A lone tryptophan sits among the charged and aliphatic side chains of this site on a ricin B lectin domain-containing protein from Mucorineae. The binder is a 63-residue minibinder. All structures and effects here come from a structure prediction model, and real binding may differ.

Target sequence: MFDKSEKFPDGWFFIKNHSNGYVLMVDNESQEVGSPVVLSSLRTKDYSAQLWRYDPSGYLVNKKSGQVMDVAKGNAKAGVDIVQQILSKDVKEENNYQKFGLSPHGHIYLINKSNLVLGIKESFFARREGLHVHLQLIDKRHLDKKEQRWDFVLPVIKEKTEPAKRSISTFSNTSNSKLSAVAQIKEDGKLQL

Starting binder: MEGEVRGVAESEEKAKEYASNLAELLYRLEPNVRYRVKIKMTRLPDGRIRFRIRFWEEPRRRR

The predicted pose of the binder on its target:
Amino acid sequence: MFDKSEKFPDGWFFIKNHSNGYVLMVDNESQEVGSPVVLSSLRTKDYSAQLWRYDPSGYLVNKKSGQVMDVAKGNAKAGVDIVQQILSKDVKEENNYQKFGLSPHGHIYLINKSNLVLGIKESFFARREGLHVHLQLIDKRHLDKKEQRWDFVLPVIKEKTEPAKRSISTFSNTSNSKLSAVAQIKEDGKLQL
Amino acid sequence: MEGEVRGVAESEEKAKEYASNLAELLYRLEPNVRYRVKIKMTRLPDGRIRFRIRFWEEPRRRR
Repeated sequence: MFDKSEKFPDGWFFIKNHSNGYVLMVDNESQEVGSPVVLSSLRTKDYSAQLWRYDPSGYLVNKKSGQVMDVAKGNAKAGVDIVQQILSKDVKEENNYQKFGLSPHGHIYLINKSNLVLGIKESFFARREGLHVHLQLIDKRHLDKKEQRWDFVLPVIKEKTEPAKRSISTFSNTSNSKLSAVAQIKEDGKLQL
Repeated sequence: MEGEVRGVAESEEKAKEYASNLAELLYRLEPNVRYRVKIKMTRLPDGRIRFRIRFWEEPRRRR
């Protein structure tokens, strides 16, 4: 269906439903693996659980939890809830349902089953806080169906304790991670424990 | 950014792998940010591992 993909925005963004203006969030700001992705009203502060970022490998990452968007129980079919999950590296690529693409019409589709898109259940309570987001079959005859379309909103950048000088100095240090009793990420991204 | 991941893994090795995957993703997304990642593990009665992985930005050094 979507031979042509659209680019997600750079950086962190809200993912807003075109039908009701609510945004994707992990339910109750949960830190638990497998927690559902739901709709929530857009916040003006303390919104890290409502921010997502697109990794070039295809993952949508939640800012608060560091987990990626996934399908419940690895079951990629219509009606299945969207959840957060730890990034998986040991599944076969054709069964990797943690990778999403964006259509020119604002559909967020599952790369390995591109006829499945993020949507909300059409119901009397479609605008309720906490409404679950799930996979739906794309309606090819109604690509403007608002329940399956998403808009991307950038957060307002508030004041931050930015160094006045150089971002370049923080970028040039890709030295090795240190071994320690407490694992930490250095410039190379490796966990050493 | 700052956060925590909680769940259950089949083994300590799998839990550590999850922490490693998280660390790699954070670095890929924000290579100019130093993160700390800490994992705590508890063995459940059935032998599985309850884990908690915390991550946060290291404060800017004072120098």

Each trial mutates the parent, meaning the best binder so far.

## Position 22

What does valine in place of Leu22 do in the binder's helix? Predicted affinity increases, and this variant becomes the parent. Leucine lies against target Gly66, whereas valine meets target Ile86, plausibly a better hydrophobic partner. The binder shifts, loosening some packing by its Leu25 and Tyr27.

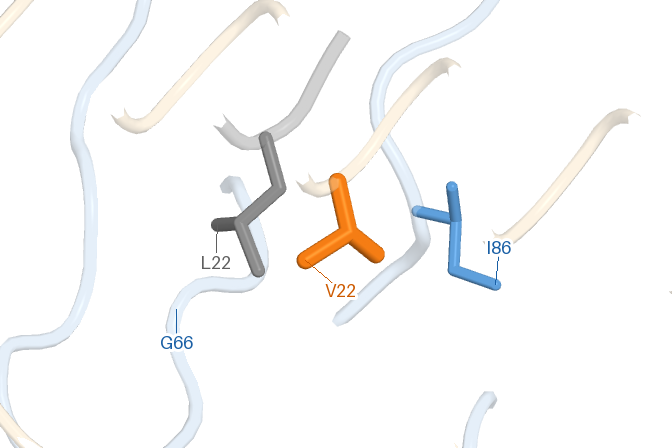
Valine (orange) in place of Leu22 (gray), with target Gly66 and Ile86 in blue. The close-ups each come from a single predicted structure, whose polar contacts are dashed; some don't hold up in repeat predictions, and the text doesn't count them.

## Position 29

How does glycine in place of Leu29 fare in the same helix? It is predicted to be harmful. Leucine rests on target Arg53, Asp55 and Val61, while glycine only grazes Arg53. Lost packing probably outweighs a new backbone hydrogen bond from binder Leu25 to that arginine.

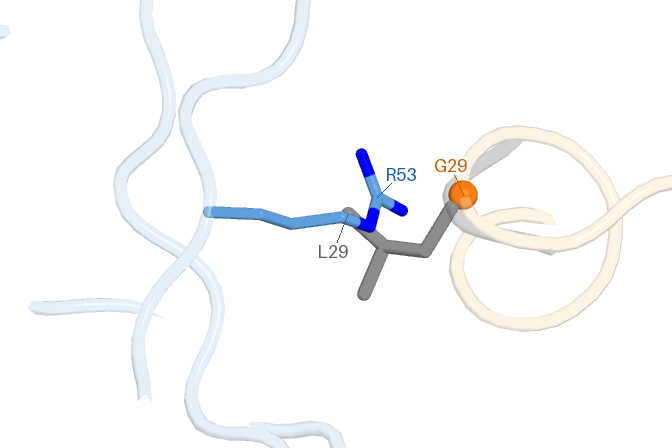
Glycine in place of Leu29, with target Arg53.

## Positions 29 and 37

What about aspartate in place of Leu29, with tyrosine in place of Val37 in the second strand? The pair is predicted to be severely damaging, and no reliable complex emerges. Val37 has no stable contact in this parent. Aspartate may be repelled by target Asp55, though its effect is not isolated.

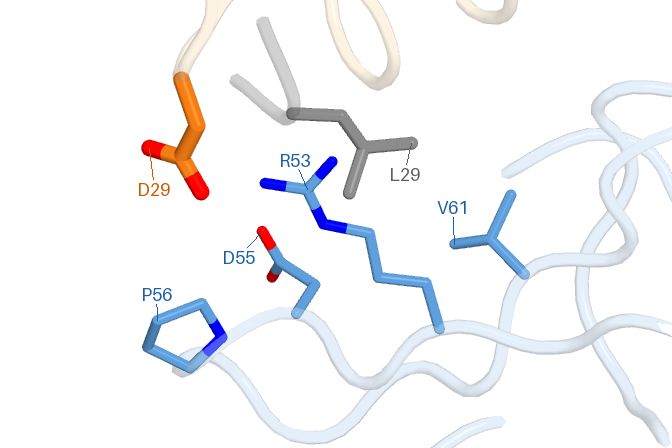
Aspartate in place of Leu29, overlaid on the parent's pose, with target Arg53, Asp55 and Val61.

## Positions 1 and 29

What follows from leucine in place of Met1 and valine in place of Leu29? Predicted affinity decreases. The binder's first residue still touches target Trp12 and Lys63, while valine keeps target Arg53 and Val61 and trades Asp55 for Trp12. These contacts do not clearly explain the loss.

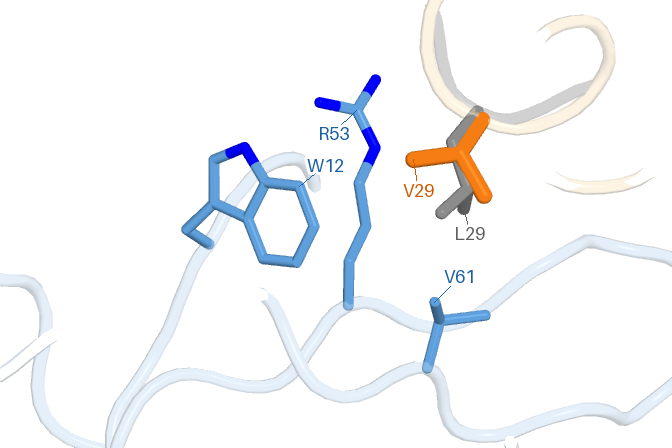
Valine in place of Leu29, with target Trp12, Arg53 and Val61.

## Positions 27 and 51

How do tryptophan in place of Tyr27 and serine in place of Phe51 compare with the parent? They are predicted to be strongly deleterious, leaving the binder's placement uncertain. In the parent, helical Tyr27 brushes target Ile185, and third-strand Phe51 leans on target Ile86. Serine may remove hydrophobic support, or tryptophan may be too bulky.

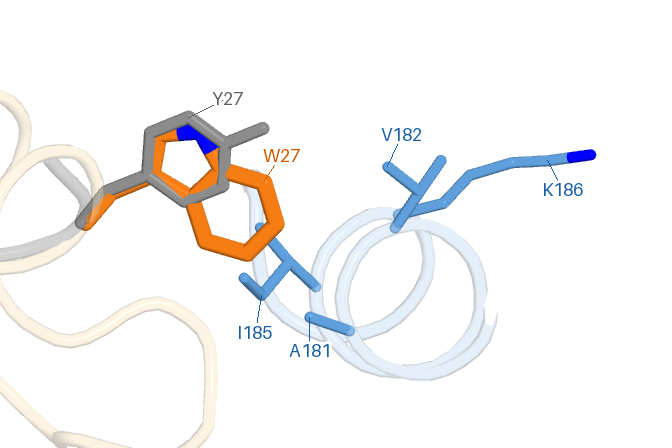
Tryptophan in place of Tyr27, overlaid on the parent's pose, with target Val182, Ile185 and Lys186.

## Positions 25 and 55

What happens with alanine in place of Leu25 and tyrosine in place of Phe55? Predicted affinity decreases sharply, with no dependable docking. Helical Leu25 covers target Val61 and Leu87, a patch alanine probably cannot fill. The hydroxyl added to third-strand Phe55, beside target Ser65, could also contribute.

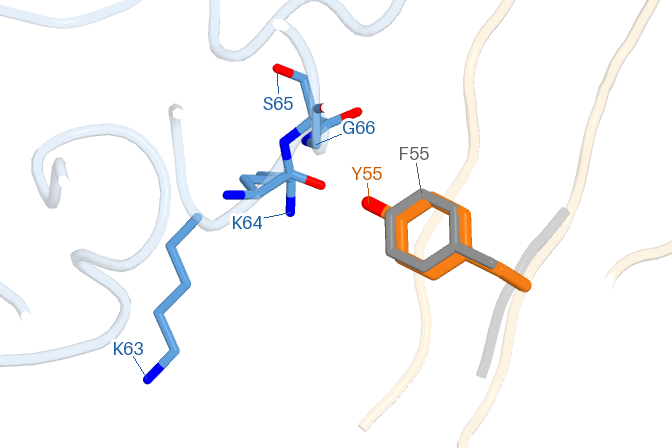
Tyrosine in place of Phe55, overlaid on the parent's pose, with target Lys63 through Gly66.

## Positions 4 and 36

How do the binder's strands take arginine in place of Glu4 and serine in place of Arg36? The combination is predicted to be harmful. Arginine firms up a glancing contact with target Gln31, and serine hydrogen-bonds to target Gln184 where Arg36 has no consistent partner. These apparent gains leave the decline unexplained.

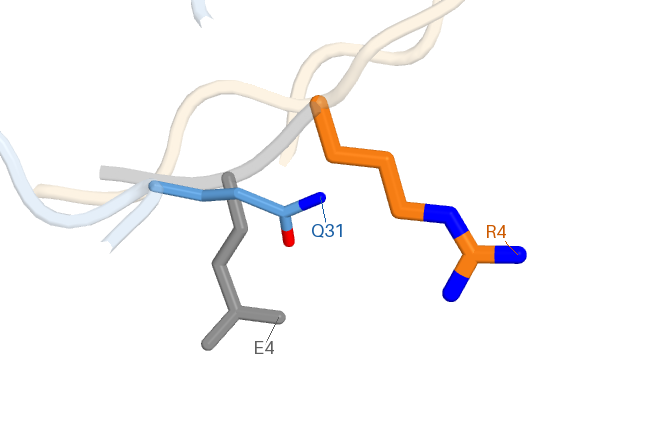
Arginine in place of Glu4, with target Gln31.

## Positions 21 and 29

What comes of threonine in place of Asn21 and phenylalanine in place of Leu29? These helix mutations are predicted to be very damaging, and the complex cannot be modelled confidently. Threonine may lose asparagine's hydrogen bond to the target's Leu87 backbone, and phenylalanine may crowd the space by target Arg53 and Val61.

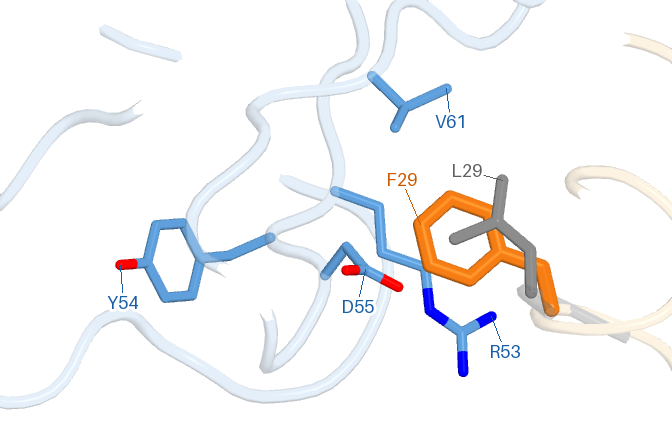
Phenylalanine in place of Leu29, with target Arg53, Tyr54, Asp55 and Val61.

## Positions 24 and 31

What about glutamine in place of Glu24 and leucine in place of Pro31? Together they are predicted to be deleterious. The helix's salt bridge to target Lys89 becomes a hydrogen bond, and the binder's loop loses a faint contact with target Ala181. Weaker charge pairing or a looser loop could be responsible.

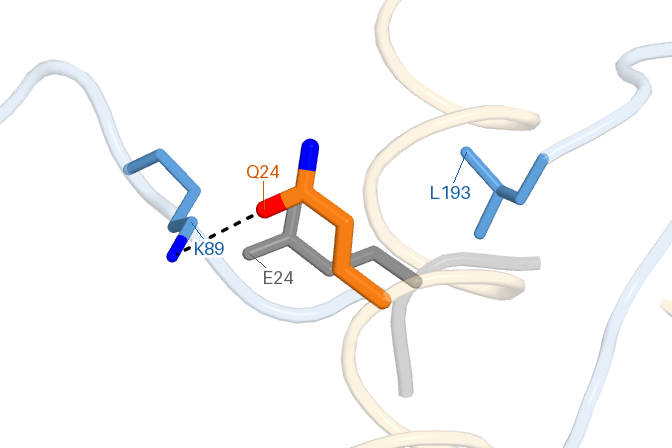
Glutamine in place of Glu24, with target Lys89 and Leu193.

## Positions 6 and 29

Where do tyrosine in place of Arg6 and methionine in place of Leu29 lead? Predicted affinity decreases. Tyrosine preserves the first strand's backbone pairing with target Gln31 and Val33, but target Glu32 loses its salt bridges to binder positions 6 and 50. Methionine keeps target Val61 and gains Trp12, giving up packing against Arg53 and Asp55. Either mutation could matter.

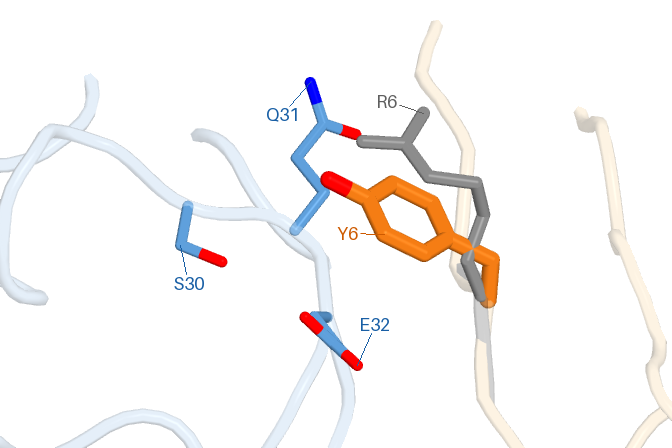
Tyrosine in place of Arg6, with target Ser30, Gln31 and Glu32.

## Positions 20 and 21

What does arginine in place of both Ser20 and Asn21 do? It is predicted to be beneficial, and both mutations enter the parent. Arg21 retains asparagine's contacts with target Lys89 and the Leu87 backbone, adding packing against Ile86 and Leu87 and a salt bridge to Asp90. Its long stem and positive tip seem suited to this mixed surface. Binder Arg20 only skims target Leu191, but neither mutation is tested alone.

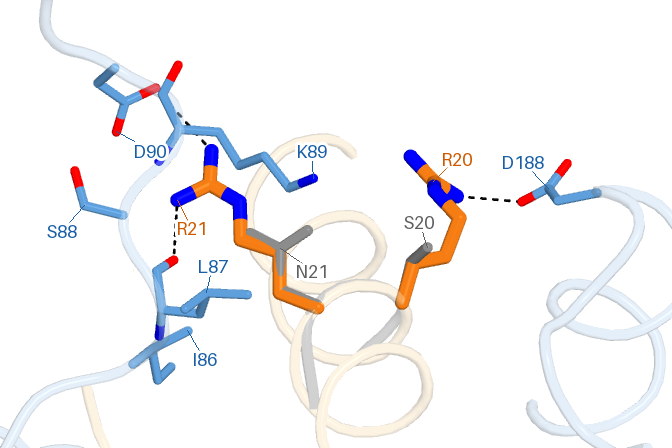
Arginine in place of Ser20 and Asn21, with target Ile86 through Asp90 and Asp188.

## Positions 18 and 20

How does the helix respond to glutamate in place of Tyr18 and serine in place of Arg20? The pair is predicted to be highly harmful, giving no trustworthy pose. Tyr18 lies on target Ile86, a poor neighbour for a carboxylate. Since earlier parents accommodate Ser20, losing the ring is the likelier cause, though unproven.

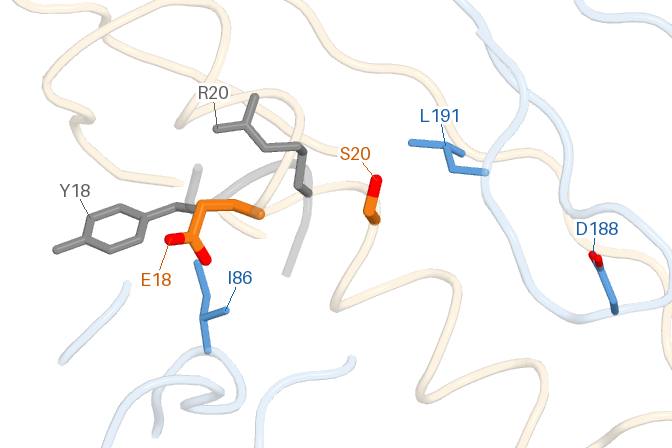
Glutamate in place of Tyr18 and serine in place of Arg20, with target Ile86, Asp188 and Leu191.

## Positions 14 and 40

What results from arginine in place of Lys14 and glutamate in place of Lys40? Predicted affinity decreases. Helical position 14 keeps its salt bridge to target Asp90, and second-strand position 40, previously without a stable partner, gains one to target Lys186. The binder shifts, but its contacts offer no clear explanation.

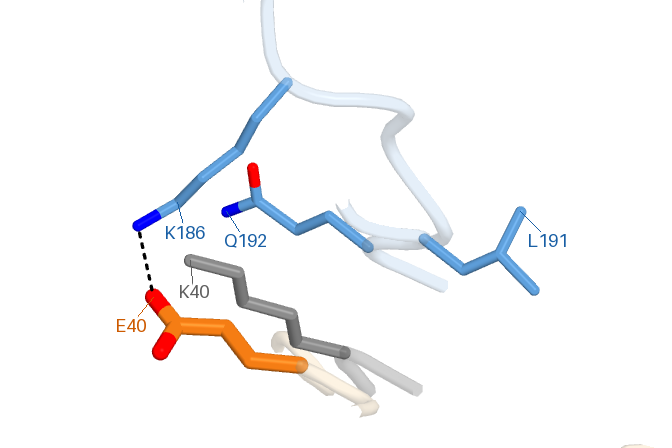
Glutamate in place of Lys40, with target Lys186, Leu191 and Gln192.

## Positions 55 and 57

What about alanine in place of Phe55 and glutamine in place of Glu57, both in the third strand? They are predicted to be damaging. The ring's contacts with target Ser65 and Gly66 vanish, and binder Met1 leaves target Trp12 and Lys63. Position 57 has no lasting contact either way, so the missing ring is a plausible, unisolated cause.

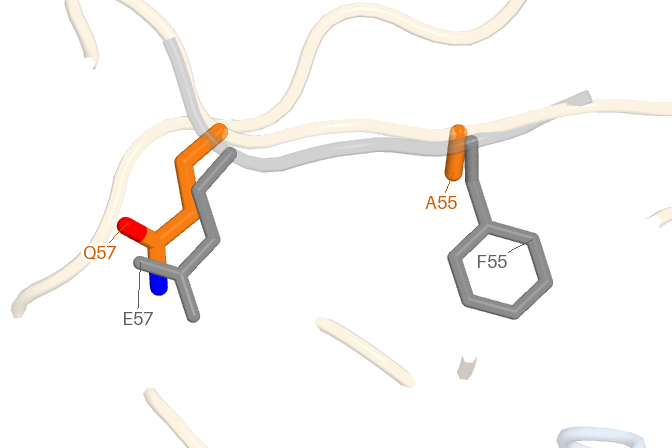
Alanine in place of Phe55 and glutamine in place of Glu57, with no target residue near enough to draw.

## Positions 5 and 40

How do threonine in place of Val5 and glutamate in place of Lys40 fare? They are predicted to be advantageous, and both are carried forward. First-strand Val5 touches target Gln67 and Ile86; threonine keeps Gln67 and hydrogen-bonds to the target's Ser65 backbone. Binder Glu4 gains backbone pairing with target Lys64, while Glu40 merely brushes target Leu179 and Ser180. The hydroxyl may help seat the strand, but the gain belongs to the pair.

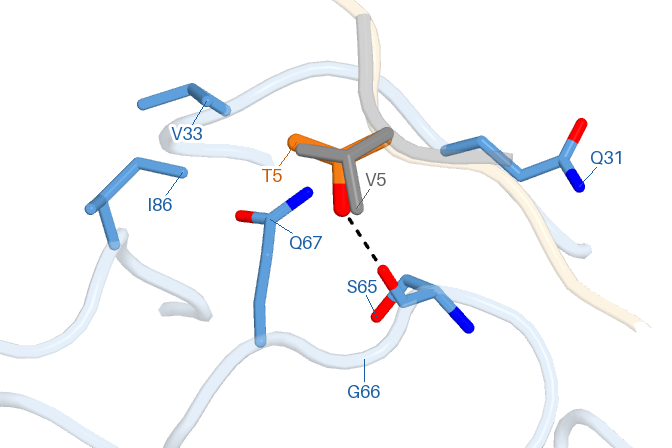
Threonine in place of Val5, with target Ser65, Gly66, Gln67 and Ile86.

## Positions 27 and 35

What happens with threonine in place of Tyr27 and phenylalanine in place of Tyr35? The result is predicted to be neutral, so the parent stays. Position 27 loses contact with target Ile185 and Glu187 through Gly189, and second-strand position 35 loses its packing and backbone pairing with target Ile185. Why these losses cost so little is unclear.

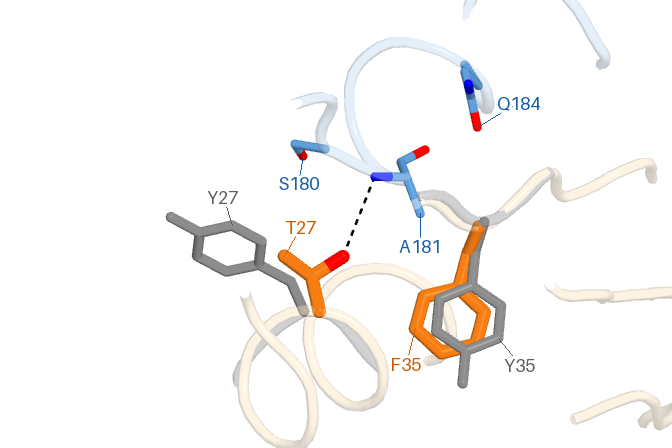
Threonine in place of Tyr27 and phenylalanine in place of Tyr35, with target Ser180, Ala181 and Gln184.

## The design and its lessons

Which binder comes out best? It carries Thr5, Arg20, Arg21, Val22 and Glu40, with a confidently modelled interface and predicted affinity far above the start.

Final binder: MEGETRGVAESEEKAKEYARRVAELLYRLEPNVRYRVKIEMTRLPDGRIRFRIRFWEEPRRRR

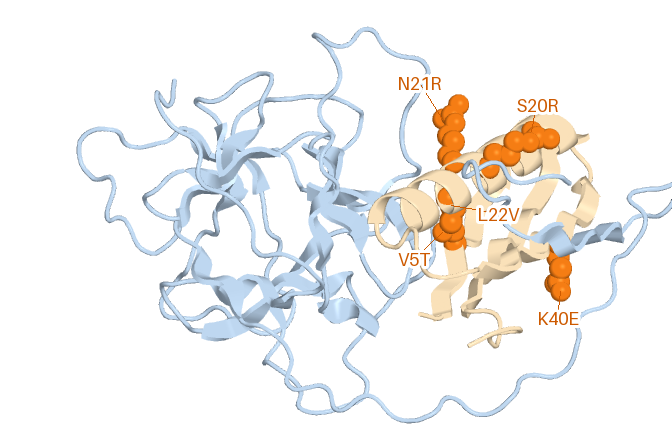
The final complex, with the target pale blue, the binder pale orange and mutated side chains as orange spheres.

What does this target want? The predictions favor a binder helix with hydrophobic side chains: Tyr18 and a compact Val22 near target Ile86, Leu25 on target Val61 and Leu87, and Leu29 on target Arg53, Asp55 and Val61. They favor complementary charges around these, with binder Lys14 and Arg21 facing target Asp90, Glu24 facing target Lys89, and Arg6 facing target Glu32. The binder's first two strands pair with the target's backbone, and the favored design has a small hydroxyl side chain at position 5 and a phenyl ring at 55.

What do the predictions disfavor? Every variant replacing binder Leu29 fares worse, though only glycine is tested alone. So do pairs that put small or charged residues at binder positions 18, 25, 51 or 55, or remove the charge at 6 or 24. An added contact alone is no assurance of higher predicted affinity.